Student: How does a binder grip a surface that is greasy and charged at once? The site mixes phenylalanines with lysines and arginines, and with aspartates and a glutamate too. The target is DNA polymerase III subunit alpha, or perhaps one domain of it.
Target sequence: MASDLMLHEGKMVRIVADFIADKPVRTKRGDYMKFGTFLDVEGSFIDTVHFPPSLKQYPLNTAGIYLIEGKVVLDFGCPSIEVSWIGRMPLKPDPRSE
The starting binder, a nanobody, is our first template.
Starting binder sequence: QVQLVESGGRLVQTGGSLRLSCAASGDVLRILRMGWFRQAPGKEREFVAAIGVLSGITYYADSVAGRFTISRDNAKNTVALQMNSLKPEDTAIYYCAAFAYGDDYRASTYWGQGTQVTVSS

Tutor: Each kind of patch asks for a different partner, and neighbouring patches can ask for opposite things. Residues are numbered straight along each chain, not by an antibody scheme. The effects on binding I describe are plausible, but they and the structures are computed, not measured.

In the starting model, the binder's R33 pairs with the target's D47 and D75, while its Y101 sits among M33, F35, V49 and F51 and hydrogen-bonds to E82. Several other binder residues lie against the target's F76.

Student: Trial 1 is I31Y, in the first binding loop. Does it help or hurt?

Tutor: I31 makes only slight contact with the target's F35. The change hurts, by prediction, so the template stays. Y31 makes the same slight contact, so the contacts don't explain the loss.

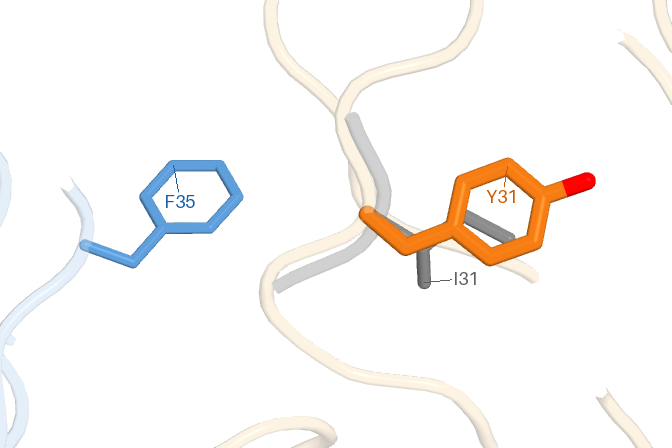
Close-up of I31Y near target residue F35, with the old side chain gray, the new one orange and the target blue. Here and below, any dashes link polar atoms that lie close in one sampled model; the text goes by what most predictions agree on, which may be fewer bonds.

Student: Trial 2 is L54S/S55D, in the second loop. Is it predicted to strengthen or weaken binding?

Tutor: L54 lies against A21, D22, K23, F35 and G36, and S55 touches T37 and hydrogen-bonds to D47. The pair is predicted to weaken binding badly, so it is dropped. S54 reaches only K23 and F35. D55 still bonds to T37 but now sits near D47, and two negative charges probably repel. The trial can't say which change costs more.

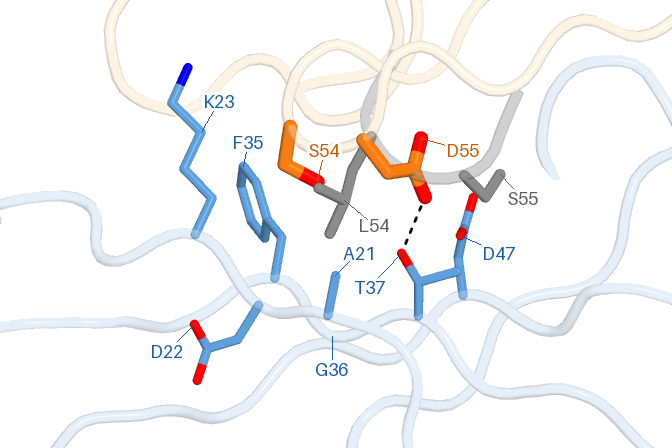
Close-up of L54S/S55D with target residues A21, D22, K23, F35, G36, T37 and D47.

Student: Trial 3 is L29W. L29 holds K23 through a backbone hydrogen bond. Up, down or flat?

Tutor: Flat, as modelled, and the template is kept. W29 loses that hydrogen bond but brushes K23, V25, R26 and F35. Perhaps the light new contacts offset the lost bond.

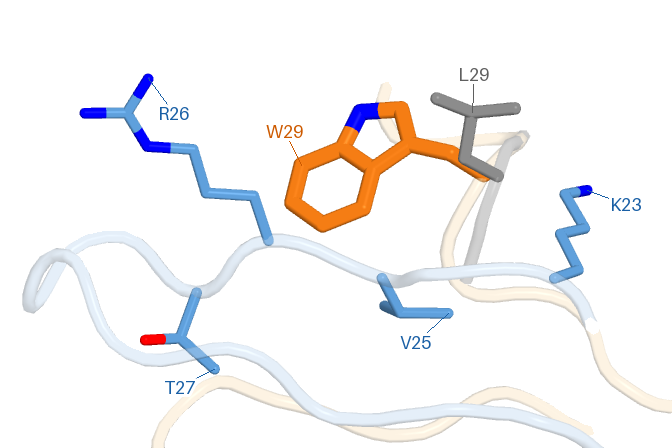
Close-up of L29W with target residues K23, V25, R26 and T27.

Student: Trial 4 is L32I, a swap of one greasy side chain for another. L32 rests on F35. Any benefit?

Tutor: None predicted. It's a liability, and L32 stays. I32 still rests on F35, so the listed contacts don't show why. The two side chains differ only in shape, so the fit there may be fussy.

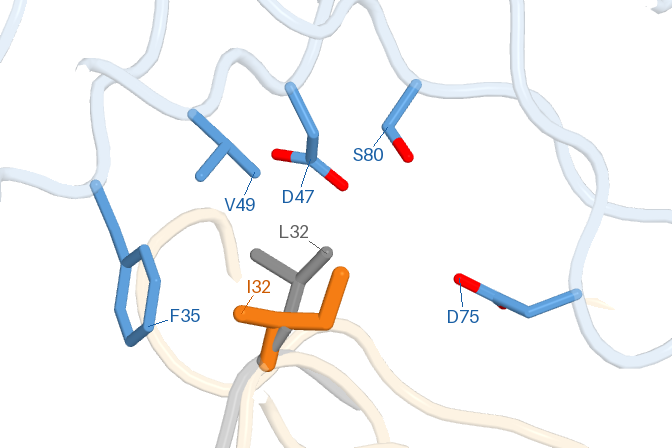
Close-up of L32I with target residues F35, D47, V49, D75 and S80.

Student: Trial 5 is R30V. What does R30 do, and does losing it help or hurt?

Tutor: Its side chain hydrogen-bonds to the backbone of R26. The change hurts, by prediction, and isn't kept. V30 rests on F35 instead, and L29 gains contacts with V25 and T27, but valine's side chain cannot hydrogen-bond. That loss probably outweighs the greasy gains.

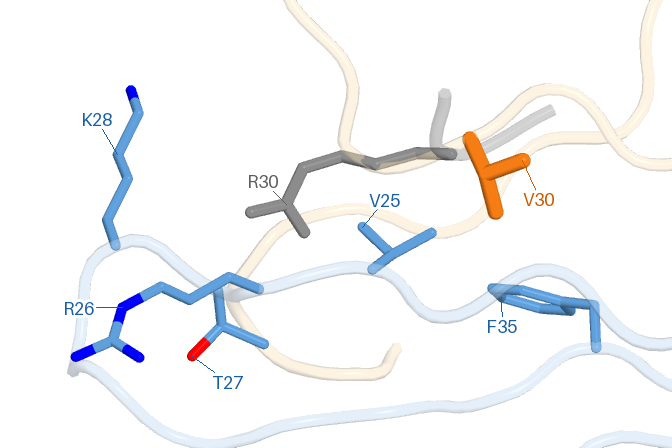
Close-up of R30V with target residues V25, R26, T27, K28 and F35.

Student: Trial 6 is L32Y/A98L, one change in the first loop and one in the third. Is it predicted to strengthen or weaken binding?

Tutor: L32 rests on F35, and A98 just grazes F76. The pair is predicted to weaken binding by a wide margin, so the template stands. Y32 keeps F35 and adds a hydrogen bond to D75, but L98 has no steady contact and R33 no longer lies against D75. Y32 may be competing with R33 for that aspartate, though the two changes can't be separated.

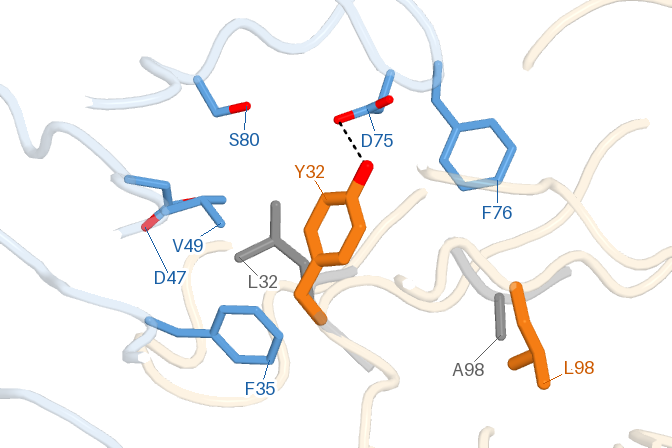
Close-up of L32Y/A98L with target residues F35, D47, V49, D75, F76 and S80.

Student: Trial 7 is L54D/Y59H. L54 covers A21, D22, K23, F35 and G36, and Y59 lies on C78 and P79. Up, down or flat?

Tutor: Up, by prediction, and both changes go into the template. D54 gives up most of L54's contacts but forms a salt bridge with K23. H59 keeps C78 and loses P79, while L32 gains contact with D47. A negative charge facing a lysine is a likely reason, but the changes came together, so neither earns the credit alone.

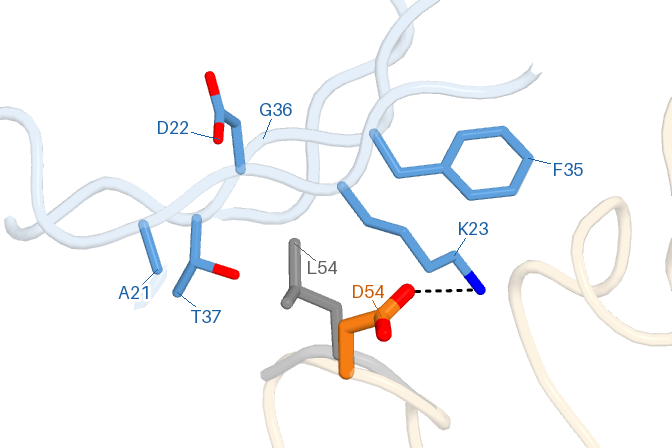
Close-up of L54D with target residues A21, D22, K23, F35, G36 and T37.

Student: Trial 8 is D54Q/S55G, on the updated template. D54 pairs with K23, and S55 touches T37 and bonds to D47. Any benefit?

Tutor: None. It's a large predicted liability, and D54 and S55 remain. Q54 shifts to A21 and D22, and G55 has no steady contact. Glutamine has no charge to offer K23, and glycine has no side chain to bond with D47. Either loss could matter.

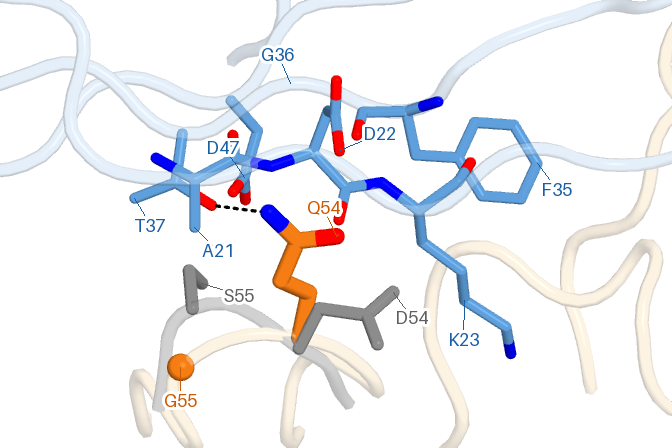
Close-up of D54Q/S55G with target residues A21, D22, K23, F35, G36, T37 and D47.

Student: Trial 9 is R33H. Does it help or hurt?

Tutor: R33 forms salt bridges with D47 and D75, and its side chain also bonds to the backbone of C78 and P79. The change hurts severely, by prediction, so R33 stays. H33 keeps a hydrogen bond to D47 and touches F76 and C78, but the salt bridges are gone. Histidine is shorter and usually uncharged, so it is probably a weak answer to two aspartates.

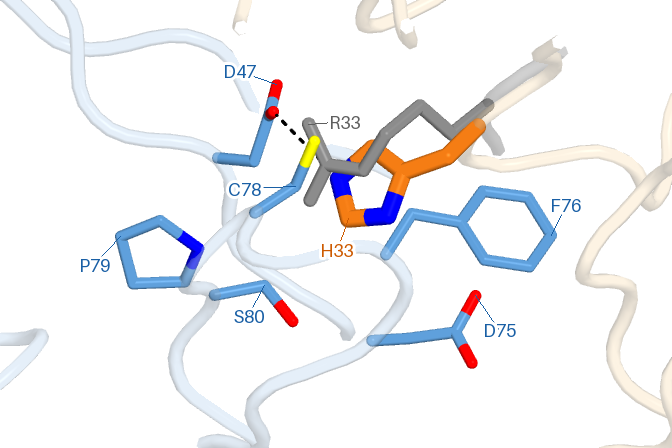
Close-up of R33H with target residues D47, D75, F76, C78, P79 and S80.

Student: Trial 10 is Y101N, in the third loop. Y101 sits among M33, F35, V49 and F51 and bonds to E82. Stronger or weaker?

Tutor: Predicted to be far weaker, so Y101 is retained. The model no longer settles on a dependable placement, so N101's contacts can't be read. Asparagine is small and polar, with no aromatic ring to fill that greasy pocket, which probably matters.

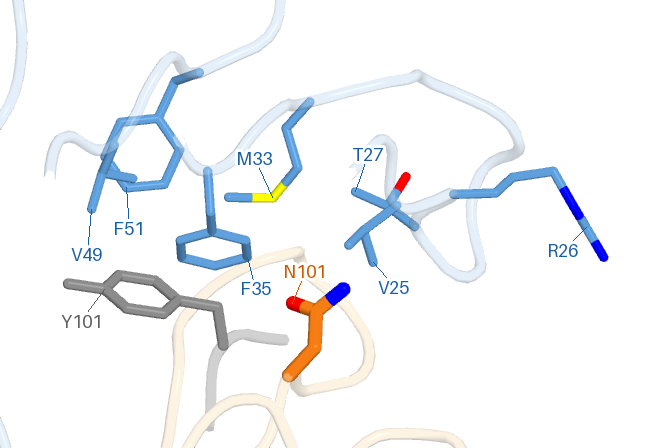
Close-up of Y101N with target residues V25, R26, T27, M33, F35, V49 and F51.

Student: Trial 11 is I57K/T109N. I57 lies on F45 and I46, and T109 on F76. Up, down or flat?

Tutor: Sharply down, as computed, and neither change is kept. K57 finds a hydrogen bond to the backbone of F45 but loses its greasy contacts, and N109 only grazes F76. Putting a charge where an oily side chain sat is a likely cost, though N109 may share the blame.

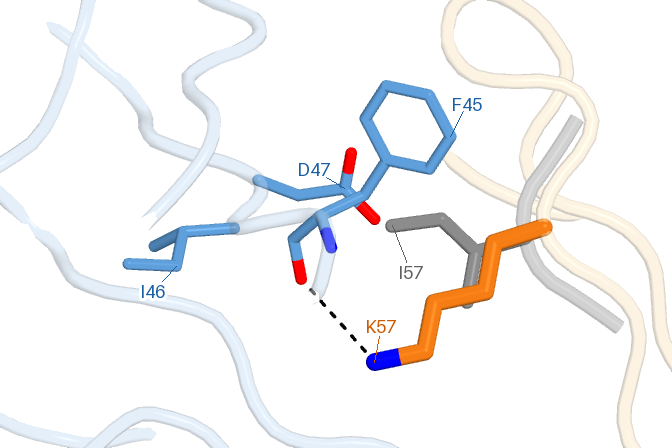
Close-up of I57K with target residues F45, I46 and D47.

Student: Trial 12 is F99L, in the third loop. F99 rests on D75 and F76. Any benefit?

Tutor: Yes, a predicted benefit, and L99 joins D54 and H59 in the template. L99 touches the same two residues. Around it, R33 gives up its salt bridge with D75 but keeps the one with D47, bonds to D75's backbone and lies on F76. The backbone of I31 also bonds to K23. The smaller leucine may let R33 resettle, but the contacts don't prove that.

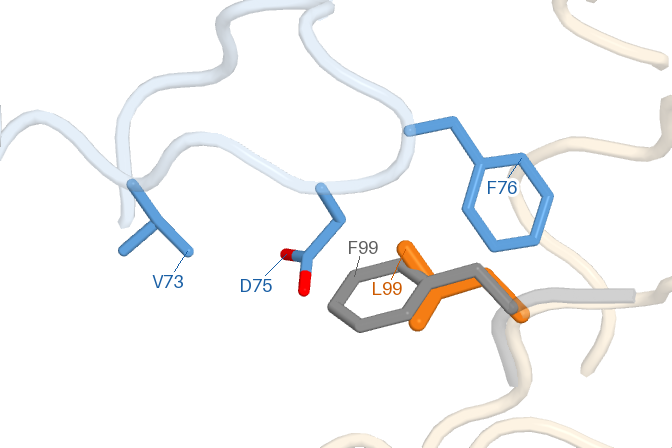
Close-up of F99L with target residues V73, D75 and F76.

Student: Trial 13 is S55E. S55 still touches T37 and bonds to D47. Does the change help or hurt?

Tutor: Hurts, and by a lot, in the prediction. S55 stays. E55 has no steady contact with the target, and nearby the backbone bond from I31 to K23 disappears. A negative side chain is probably unwelcome beside D47, and this time no second change clouds the result.

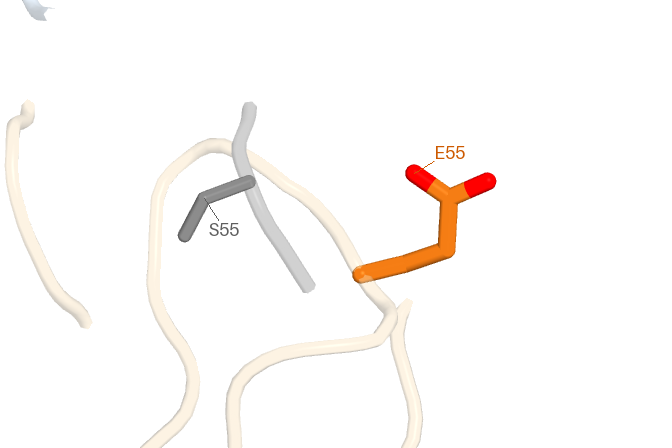
Close-up of S55E, with the old binder laid onto the new pose and no target residue close enough to be drawn.

Student: Trial 14 is R33Y/G102F. R33 pairs with D47, bonds to the backbone of D75, C78 and P79, and touches F76 and C78. G102 barely meets M33. Stronger or weaker?

Tutor: Predicted to be much weaker, so the template holds. Y33 keeps a good deal: hydrogen bonds to D47 and to P79's backbone, and contact with D47, F76 and C78. F102 has no steady contact, and D103 and Y105 lose their hydrogen bonds to R29. Tyrosine carries no positive charge for D47, a likely part of the cost, but F102 could contribute.

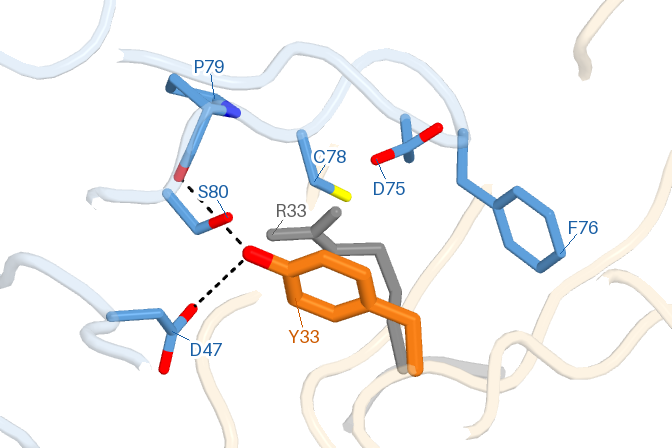
Close-up of R33Y with target residues D47, D75, F76, C78, P79 and S80.

Student: Trial 15 is Y101K. Y101 has the same greasy neighbours and the bond to E82, and lysine could in principle pair with that glutamate. Up, down or flat?

Tutor: Far down, by prediction, and Y101 stays. Again the model gives no trustworthy placement, so whether K101 meets E82 is unknown. As with asparagine, the aromatic ring is gone, and a charge is a poor match for M33, F35, V49 and F51.

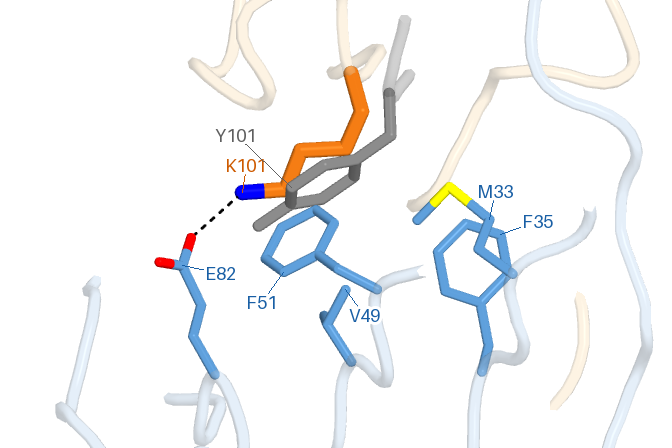
Close-up of Y101K with target residues M33, F35, V49, F51 and E82.

Student: Trial 16 is L29F/S55N. L29's backbone bonds to K23, and S55 touches T37 and bonds to D47. Any benefit?

Tutor: None. It's a heavy predicted liability, and the template is unchanged. Yet F29 keeps its backbone bond, and N55 hydrogen-bonds to both T37 and D47. The losses lie nearby: R30 leaves V25, L32 leaves D47, and I31's bond to K23 goes. The contacts don't show which change is responsible.

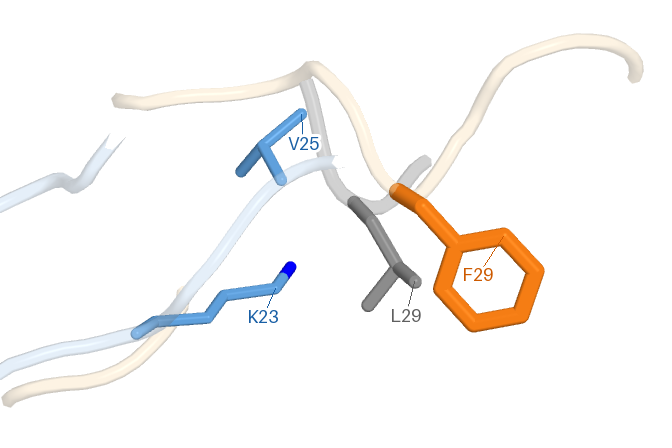
Close-up of L29F with target residues K23 and V25.

Student: Trial 17 is R30K, which keeps the positive charge. R30 lies on V25 and bonds to the backbone of R26. Does it help or hurt?

Tutor: Hurts, by prediction, so R30 stays. K30 only skims V25, R26 and F35, and the hydrogen bond is lost, as it was with valine. So that bond, more than the charge, is probably what matters here.

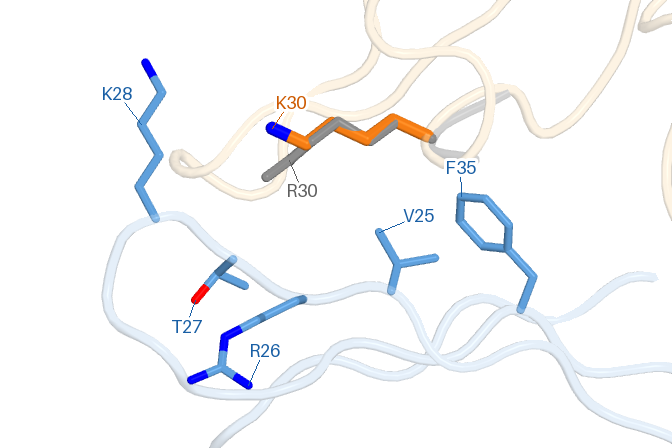
Close-up of R30K with target residues V25, R26, T27, K28 and F35.

Student: Trial 18 is R33G, which removes the side chain that pairs with D47 and bonds to the backbone of D75, C78 and P79. Stronger or weaker?

Tutor: Predicted to be drastically weaker, and R33 is kept. The model has no reliable placement for this variant. Glycine offers neither charge nor side-chain contact, which probably leaves D47 without a partner.

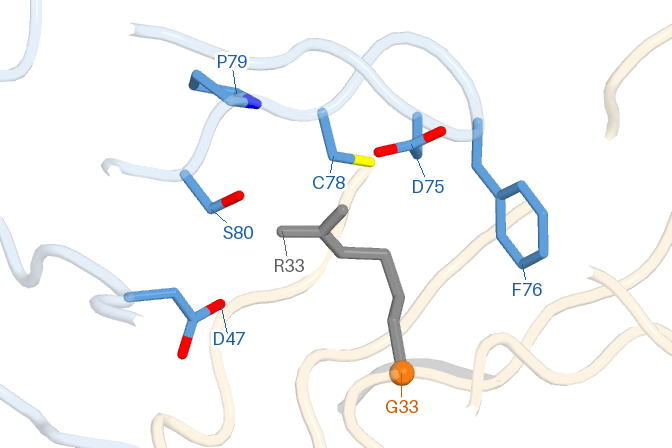
Close-up of R33G, laid onto the earlier design's pose, with target residues D47, D75, F76, C78, P79 and S80.

Student: So which design finishes best?

Tutor: The template from trial 12, which carries L54D, Y59H and F99L. It is predicted to bind far better than the start.
Final binder sequence: QVQLVESGGRLVQTGGSLRLSCAASGDVLRILRMGWFRQAPGKEREFVAAIGVDSGITHYADSVAGRFTISRDNAKNTVALQMNSLKPEDTAIYYCAALAYGDDYRASTYWGQGTQVTVSS

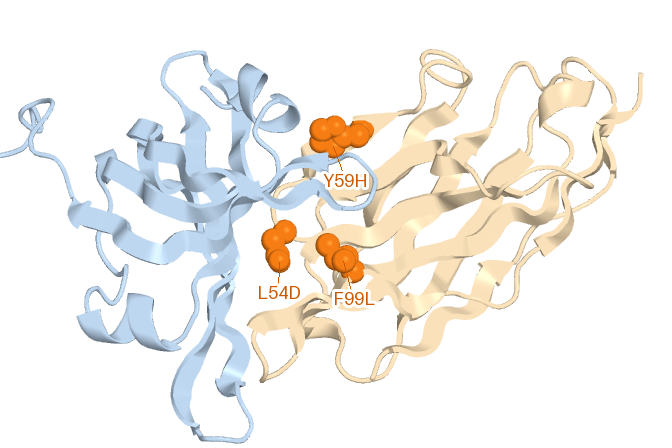
The whole final complex, with the target pale blue, the binder pale orange and the side chains that differ from the start shown as orange spheres.

Student: What, then, does this target want from a binder?

Tutor: The predictions favor matching each patch in kind. Position 33 wants arginine, long and positive, for D47 and the backbone around C78. Histidine and glycine each fare far worse alone, as does tyrosine alongside G102F. Position 101 wants a tyrosine among M33, F35, V49 and F51, and neither a small polar residue nor a lysine replaces it.

Position 30 favors arginine for its bond to R26's backbone. Position 55 favors a small serine near T37 and D47. Glutamate there is costly by itself, while aspartate, glycine and asparagine failed only in company, so their share is uncertain. Position 54 seems to suit an aspartate facing K23, though that gain arrived with H59.

Among the greasy contacts, leucine is favored at 99 against F76 and at 32 against F35, and I57 probably should stay oily near F45. Position 29 looks tolerant, since tryptophan changes little.

What to avoid is negative charge beside D47, the loss of R33's positive charge, and polar or charged replacements in Y101's pocket. And a contact kept is no guarantee: L32I keeps its contact with F35 and is still predicted to bind worse.